# Fitting a minibinder to an acidic face of a Barstar family protein

A phenylalanine ringed by glutamates and aspartates marks this helical site on the target, a Barstar family protein from Acidobacteriota. All structures and binding outcomes here are computed, not measured.

Target sequence: MSVTLEQIVARLEDPETPVVWLDPSAPTDIWLGLPGSLRQRGYWVLDLDLDKPIMDAEALFERFAQVAPLPEYFRHTLPSLRDSLLSLPNDAEKGWVVIFRQPEALRQNDEAAFEDFLEILEFVHESKYEIHRRVFKLVVRD

Starting binder: SLDEARKTLILFQLTAKYWTKKVAKAERKAAEKGGPNEDDKVKITTFTDEAATFAALTIVAKPVVAEEAKREGVPN

Folding the sequences together gives this model.
């Protein structure tokens, strides 16, 4: 049974679930429609899936700098990414969603960086939710 | 302000929690391979120092919240 956009949105609206893992079988049209649907529902969206796979932490930093309004002090380190994401505005109706459809290159090539990245996103979500009642969620293909 | 003091306290508490979890993970990974090597020891020390720093900041922040609450006539 395939996942629907409504099921994905329902899981994103659960504040207890900072990371939403989607089945690899999820249809391409669901993934293509996801950013627009989330924006219509009050989320600001950071879509990491551009033309090149993210192979390591440096590529991850470069991709975030391309798609997110990171502060001028952002440096290409995991602690700086954590602090920069925490600093992102809390004005969106519901918060932020990061979409990472193709995590496997990073996961296979730099598993430690991928794990540290997940820990950072969970911390940012918990912080923004506890302080501002805004989410910071990740949607990632399992 | 009281609002700012409360937000700072929450952030210090969550940051201390974040580093404490990283210490626990590093210790588990080292134990799984028979004990920490030199790189593991540096990581564990670094993460422990960070956890201690934010635990100390939490301790300092609590009376600031209490003083701000008292000044504004509201509970902590």
């Amino acid at each position: 049974m395939s996942v629907t956009l409504e099921q994905i949105v329902a899981r994103l609206e659960d504040p207890e679930t900072p990371v939403v893992w989607l089945d690899p079988s999820a249809p391409t049209d669901i993934w293509l429609g996801l950013p627009g649907s989330l924006r219509q529902r009050g989320y600001w969206v950071l879509d990491l899936d551009l033309d090149k796979p993210i192979m390591d932490a440096e590529a991850l930093f470069e991709r975030f700098a391309q798609v997110a309004p990171l502060p001028e002090y952002f440096r290409h380190t995991l602690p700086s990414l954590r602090d920069s994401l925490l600093s992102l505005p809390n004005d969106a109706e519901k918060g932020w969603v990061v979409i990472f459809r193709q995590p496997e290159a990073l996961r296979q090539n730099d598993e430690a960086a991928f794990e540290d990245f997940l820990e950072i996103l969970e911390f940012v979500h918990e912080s923004k939710y506890e302080i501002h009642r805004r989410v910071f969620k990740l949607v990632v293909r399992d | 302000s009281l609002d700012e003091a409360r937000k700072t306290l929450i952030l210090f508490q969550l940051t201390a929690k974040y580093w404490t979890k990283k210490v626990a993970k590093a210790e588990r990974k080292a134990a799984e391979k028979g004990g920490p090597n030199e790189d593991d020891k540096v990581k564990i020390t670094t993460f422990t120092d960070e956890a201690a720093t934010f635990a100390a900041l939490t301790i300092v922040a609590k009376p600031v919240v209490a003083e701000e609450a008292k000044r504004e006539g509201v509970p902590n």

The binder has 76 residues, so those numbered 82 and above belong to the target. Its first helix lies across the site, running from target I131 past F123 to E115. Each round makes swaps in the template, the best design so far.

## Round 1: K7L, I10Y, K29H

What happens when both ends of the binding helix change?

Prediction: K7L, I10Y and K29H are strongly disfavored by the calculation. In the template, K7 and I10 rest against target I131, and K29 forms a salt bridge with E115. The variant cannot be placed reliably, so the cause stays open.

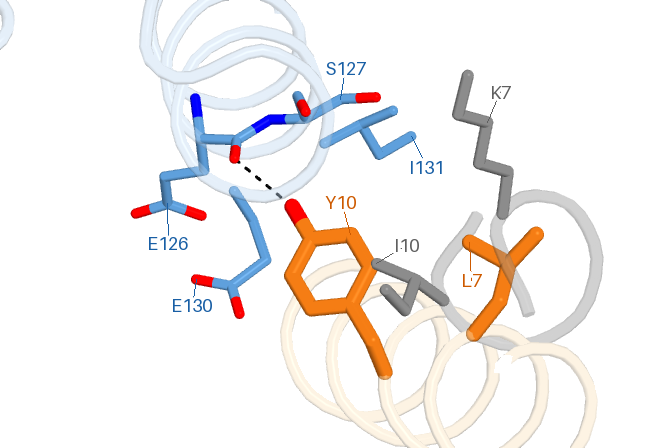
I10Y and K7L near target E130 and I131, with old side chains gray, new ones orange and target residues blue. Each close-up shows one of several predicted models, with close polar atoms joined by dashes; only those that persist from model to model count as bonds in the text.

## Round 2: L11E, L14F, K17I

How does a more negatively charged helix fare?

Prediction: With L11E, L14F and K17I, computed binding goes down sharply. No dependable pose emerges. Plausibly, glutamate is a poor partner for target L86, which L11 covers, and isoleucine cannot replace K17's salt bridge to E126.

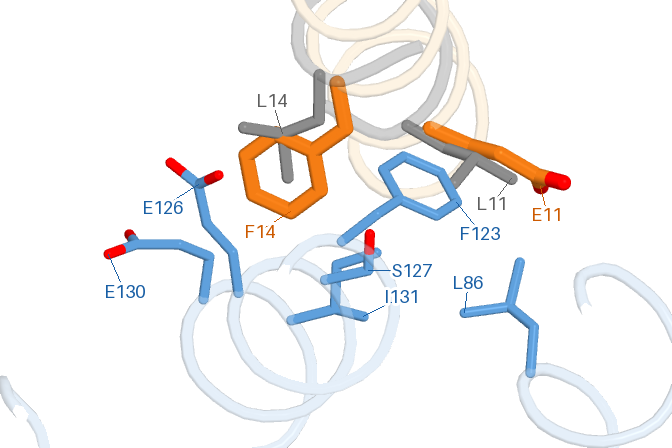
L14F and L11E overlaid on the template's pose, near target L86, F123 and E126.

## Round 3: K17R, Y18A

What if a lysine becomes arginine while its neighbor shrinks?

Prediction: K17R with Y18A is far inferior by the score. The binder's placement becomes uncertain. Arginine keeps the positive charge, so the likelier cost is losing the Y18 ring, which lies against target R82, E119 and F123.

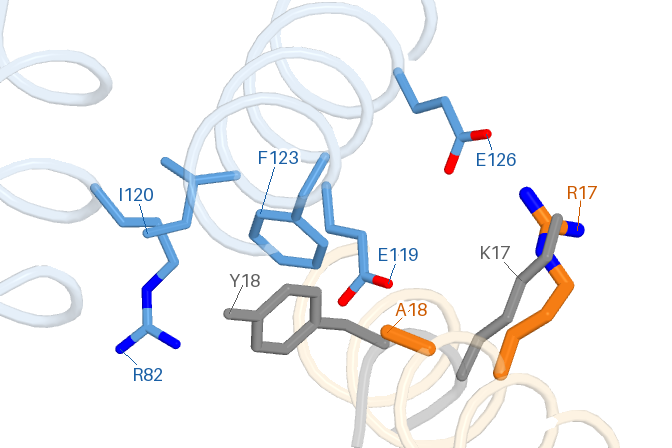
Y18A and K17R with target R82, E119, F123 and E126.

## Round 4: K7E, L14Y

What do a charge reversal and a new tyrosine do?

Prediction: K7E and L14Y are predicted to weaken binding. E7 still meets target I131, while Y14 trades S127 for F123, which binder T15 no longer touches. New contacts from I10 to E130 and K21 to E126 apparently do not compensate.

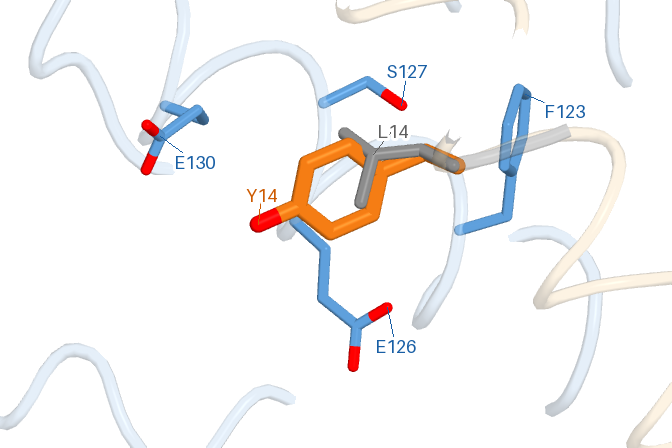
L14Y among target F123, E126, S127 and E130.

## Round 5: L11N, L14N

Can asparagines stand in for two leucines?

Prediction: The calculation heavily disfavors L11N with L14N. The leucines cover target L86, E126, S127 and E130, and the variant has no trustworthy pose. Asparagine probably offers too little nonpolar surface here.

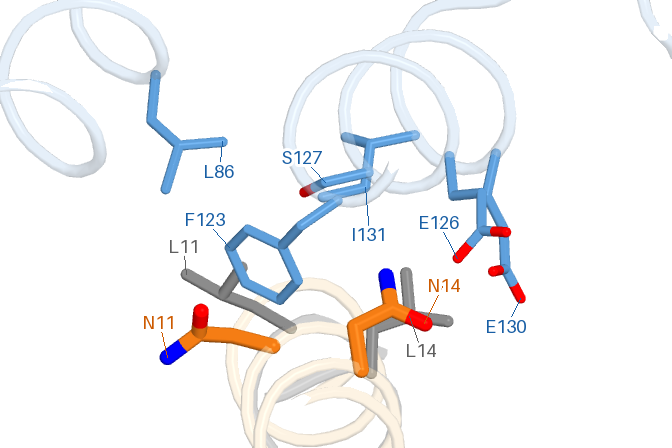
L14N and L11N beside target L86, F123 and S127.

## Round 6: I10V, L14P, K25Y

What follows from adding valine, proline and tyrosine?

Prediction: Computed binding falls steeply with I10V, L14P and K25Y. The docking is unresolved, but proline likely distorts the helix, and tyrosine cannot keep K25's salt bridges to target E115 and E119.

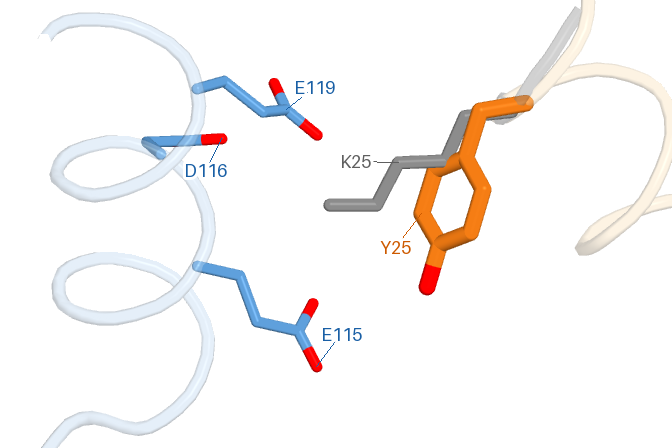
K25Y overlaid on the template's pose, near target E115, D116 and E119.

## Round 7: I10V, L14A

Do smaller side chains suit these positions?

Prediction: I10V and L14A are predicted to weaken binding greatly. V10 keeps target I131 and adds E130, but A14 touches only F123, giving up E126, S127 and E130. Binder T15 also loses F123. Alanine may leave this patch underfilled.

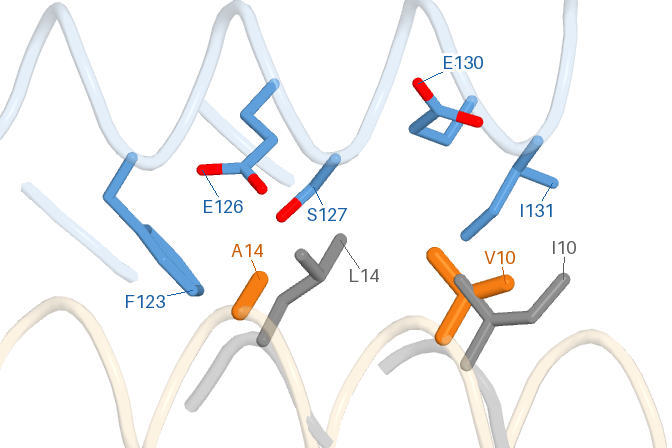
L14A and I10V facing target F123, E130 and I131.

## Round 8: K7V, Y18F, K25Y

How does a less polar binding face compare?

Prediction: K7V, Y18F and K25Y give a design that is inferior by the score. V7 and F18 retain the old packing, and F18 adds target I120. Y25 merely leans on E115, and the salt bridges from positions 25 and 29 disappear, which may account for the decline.

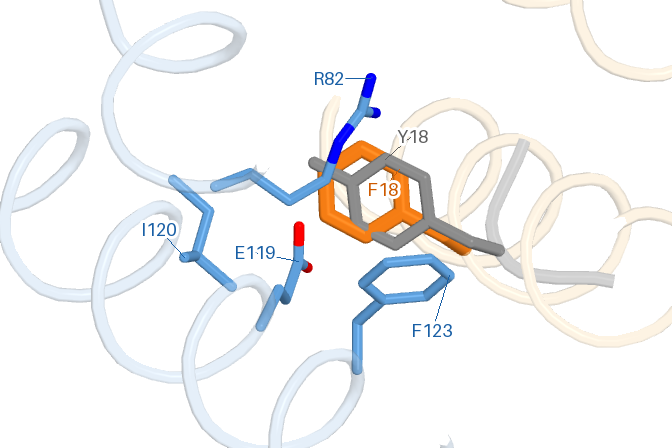
Y18F against target R82, E119, I120 and F123.

## Round 9: L11Y, K17R, K29F

What comes of two new rings and an arginine?

Prediction: L11Y, K17R and K29F are strongly disfavored by the calculation. No clear binding mode remains. Tyrosine may crowd L11's place beside target L86, and phenylalanine cannot supply K29's charge to E115.

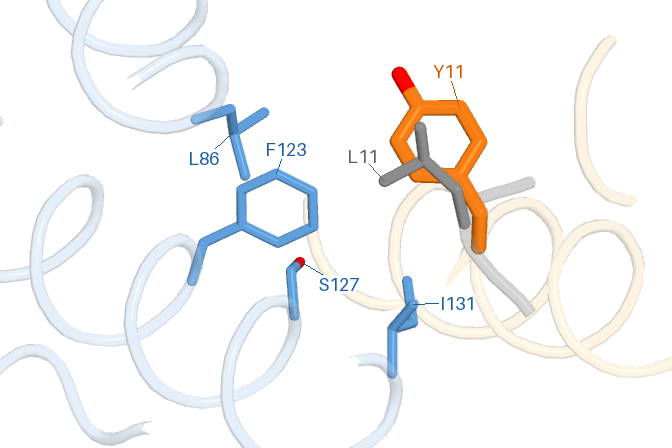
L11Y near target L86, F123, S127 and I131.

## Round 10: L14F, T15R, K29E

What if the center grows bulkier and position 29 turns acidic?

Prediction: L14F, T15R and K29E send computed binding far down. Lacking a reliable pose, one can only infer that E29 repels target E115, and that R15, replacing a contact with F123, sits uncomfortably near R82.

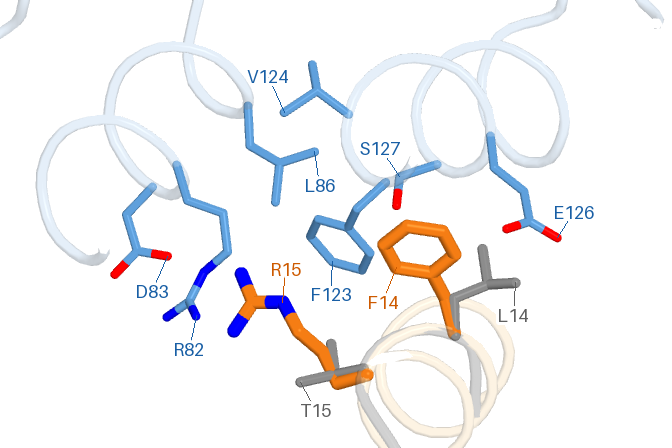
L14F and T15R overlaid on the template's pose, near target R82, D83 and F123.

## Round 11: L11A, L14Q

Can alanine and glutamine do the leucines' job?

Prediction: By the score, L11A with L14Q is much inferior. The modelled complex is doubtful, though alanine is probably too short to reach target L86 as leucine does.

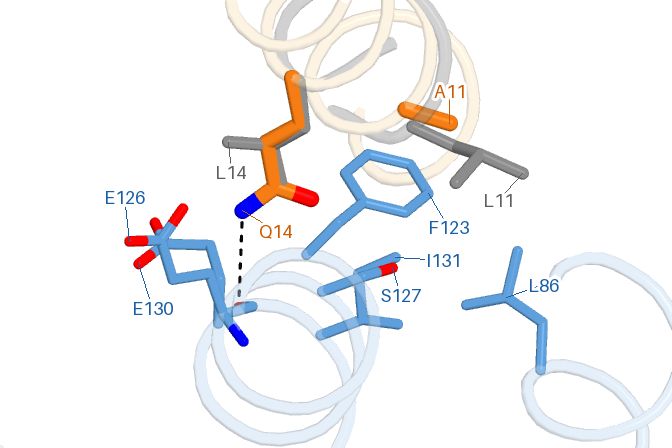
L14Q and L11A with target L86, E126 and E130.

## Round 12: L14H, T15Y

How do neighboring polar rings fare at the center?

Prediction: L14H and T15Y are predicted to strengthen binding, and both enter the template. H14 keeps leucine's contacts with target E126 and S127, adds F123 and hydrogen-bonds to E130. Where T15 touches only F123, Y15 also reaches R82 and L86 and hydrogen-bonds to D83. Each ring seems to suit a nonpolar patch with an acidic rim, though their contributions cannot be separated.

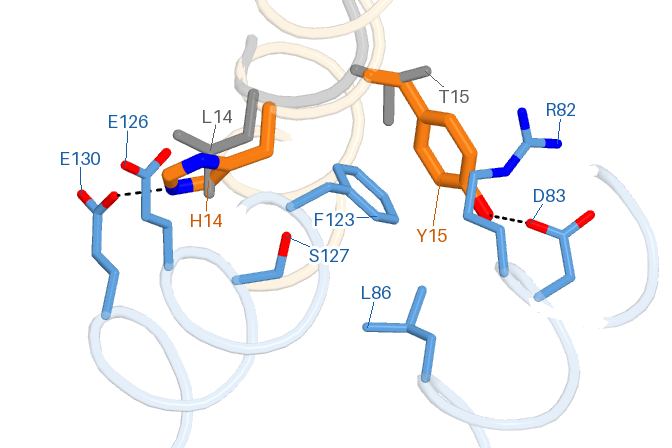
L14H and T15Y among target D83, L86, F123 and E130.

## Round 13: H14L, Y18F

What if leucine returns and Y18 sheds its hydroxyl?

Prediction: The calculation disfavors H14L with Y18F by a wide margin. L14 loses target F123 and the hydrogen bond to E130, while F18 loses R82 and I120. Binder L11 and Y15 also leave L86, suggesting that the whole center loosens.

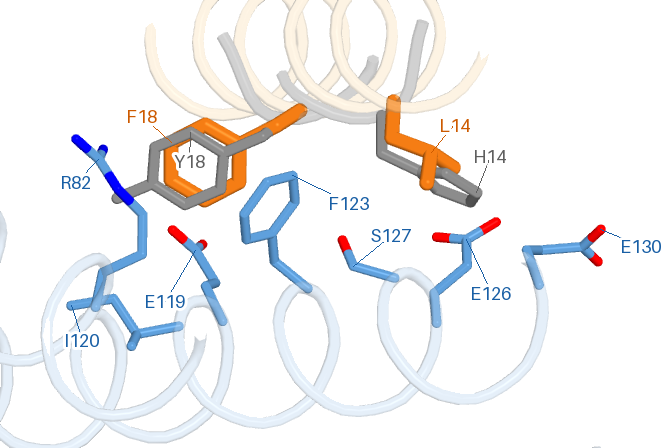
H14L and Y18F beside target R82, I120, F123 and E130.

## Round 14: W19F, K22M

What do a smaller ring and an uncharged side chain change?

Prediction: Computed binding goes up with W19F and K22M, and both are carried forward. F19 settles against target R82, which tryptophan only grazes. M22 lies along D116 and E119 in place of lysine's salt bridges. Binder K25 loses its bridge to E119 but hydrogen-bonds to the E115 backbone. Closer packing may outweigh the lost charge pairs.

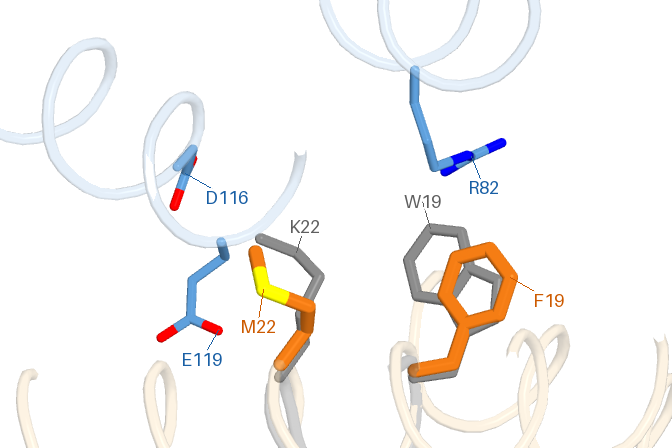
K22M and W19F with target R82, D116 and E119.

## Round 15: K25L, K29R, K43A

What is the effect of replacing three lysines?

Prediction: K25L, K29R and K43A are favored by the calculation and join the template. R29 keeps the salt bridge to target E115, adds one to D116, and touches A112, hydrogen-bonding to its backbone. L25 rests on E115, which binder R28 now bridges. Positions 25 and 43 lose their bridges to D116, and A43, on the second helix, makes no lasting contact. Arginine's broad charged group plausibly makes up for this, but no swap is isolated.

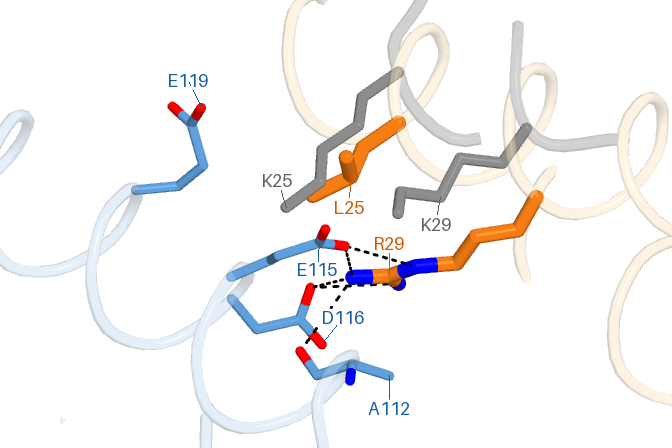
K25L and K29R near target A112, E115, D116 and E119.

## Round 16: K7I, I10V

Does the choice of side chain beside target I131 matter?

Prediction: K7I and I10V leave computed binding about level, so the template stays. Both positions still meet I131, and V10 keeps E130, suggesting some tolerance here.

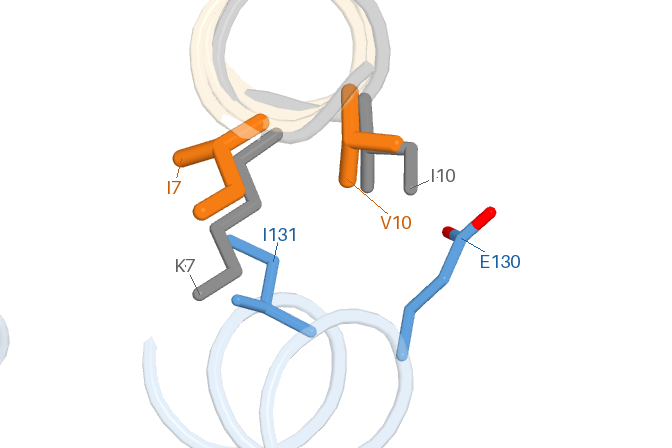
I10V and K7I against target E130 and I131.

## Round 17: K7L, I10Y, L25R

How do K7L and I10Y behave alongside a new arginine?

Prediction: Together with L25R, they are far inferior by the score. The template's contacts with target E115, E130 and I131 give way to an uncertain pose. Round 1 shares K7L and I10Y, hinting that tyrosine may be too bulky at position 10.

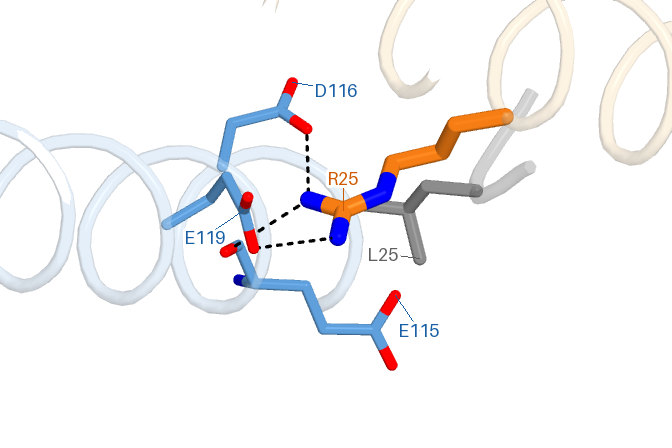
L25R beside target E115, D116 and E119.

## Round 18: K7F, L11F

What does a pair of phenylalanines do?

Prediction: Computed binding goes down with K7F and L11F. F7 keeps target I131, and F11 touches I131 as well as L86, so the contacts do not explain the drop.

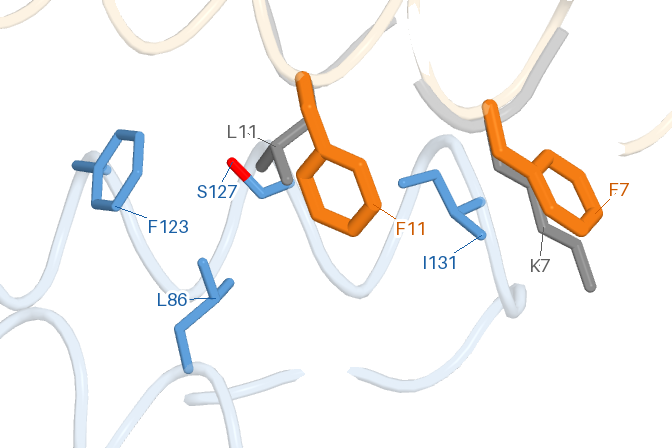
L11F and K7F near target L86, F123 and I131.

## Round 19: L11F, R29M

And if phenylalanine at 11 comes with methionine at 29?

Prediction: L11F and R29M are predicted to weaken binding severely. No credible pose results. Methionine cannot reproduce R29's polar bonds to target A112, E115 and D116, though F11 may share the blame.

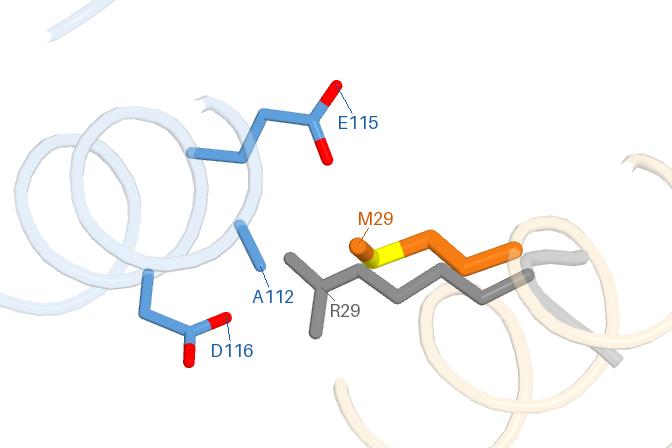
R29M overlaid on the template's pose, near target A112, E115 and D116.

## L14H, T15Y, W19F, K22M, K25L, K29R and K43A together

The best design is the template from round 15, far superior to the start by the score, with a confidently predicted interface.

Final binder: SLDEARKTLILFQHYAKYFTKMVALAERRAAEKGGPNEDDKVAITTFTDEAATFAALTIVAKPVVAEEAKREGVPN

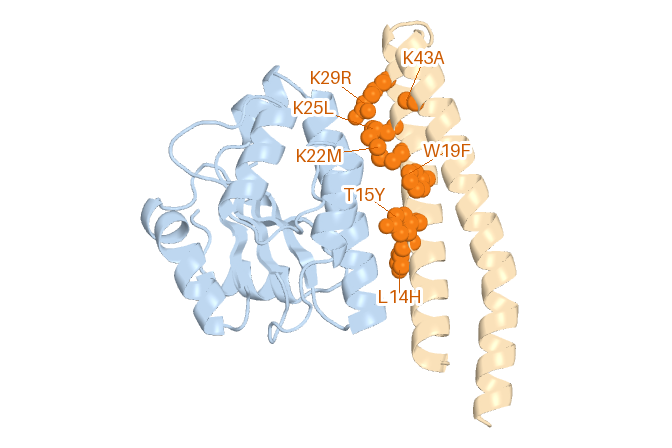
The final complex, with the target pale blue, the binder pale orange and changed side chains as orange spheres.

## What does this target want from a binder?

The predictions favor a helix that covers target F123 with polar rings: histidine at 14 bonding to E130, tyrosine at 15 bonding to D83, and tyrosine at 18 reaching R82 and I120. Beside them, they favor leucine at 11 against L86 and a modest branched side chain at 10 against I131.

Along the acidic stretch, the favored design mixes packing with charge. Binder M22 and L25 lie against the target's side chains, while K17, K21, R28 and R29 supply salt bridges.

Because swaps come in groups, the cautions are inferences. The predictions argue against replacing L11 or Y18, putting a bulky ring at 10, placing alanine, proline or an amide at 14, and removing the positive charge at 29.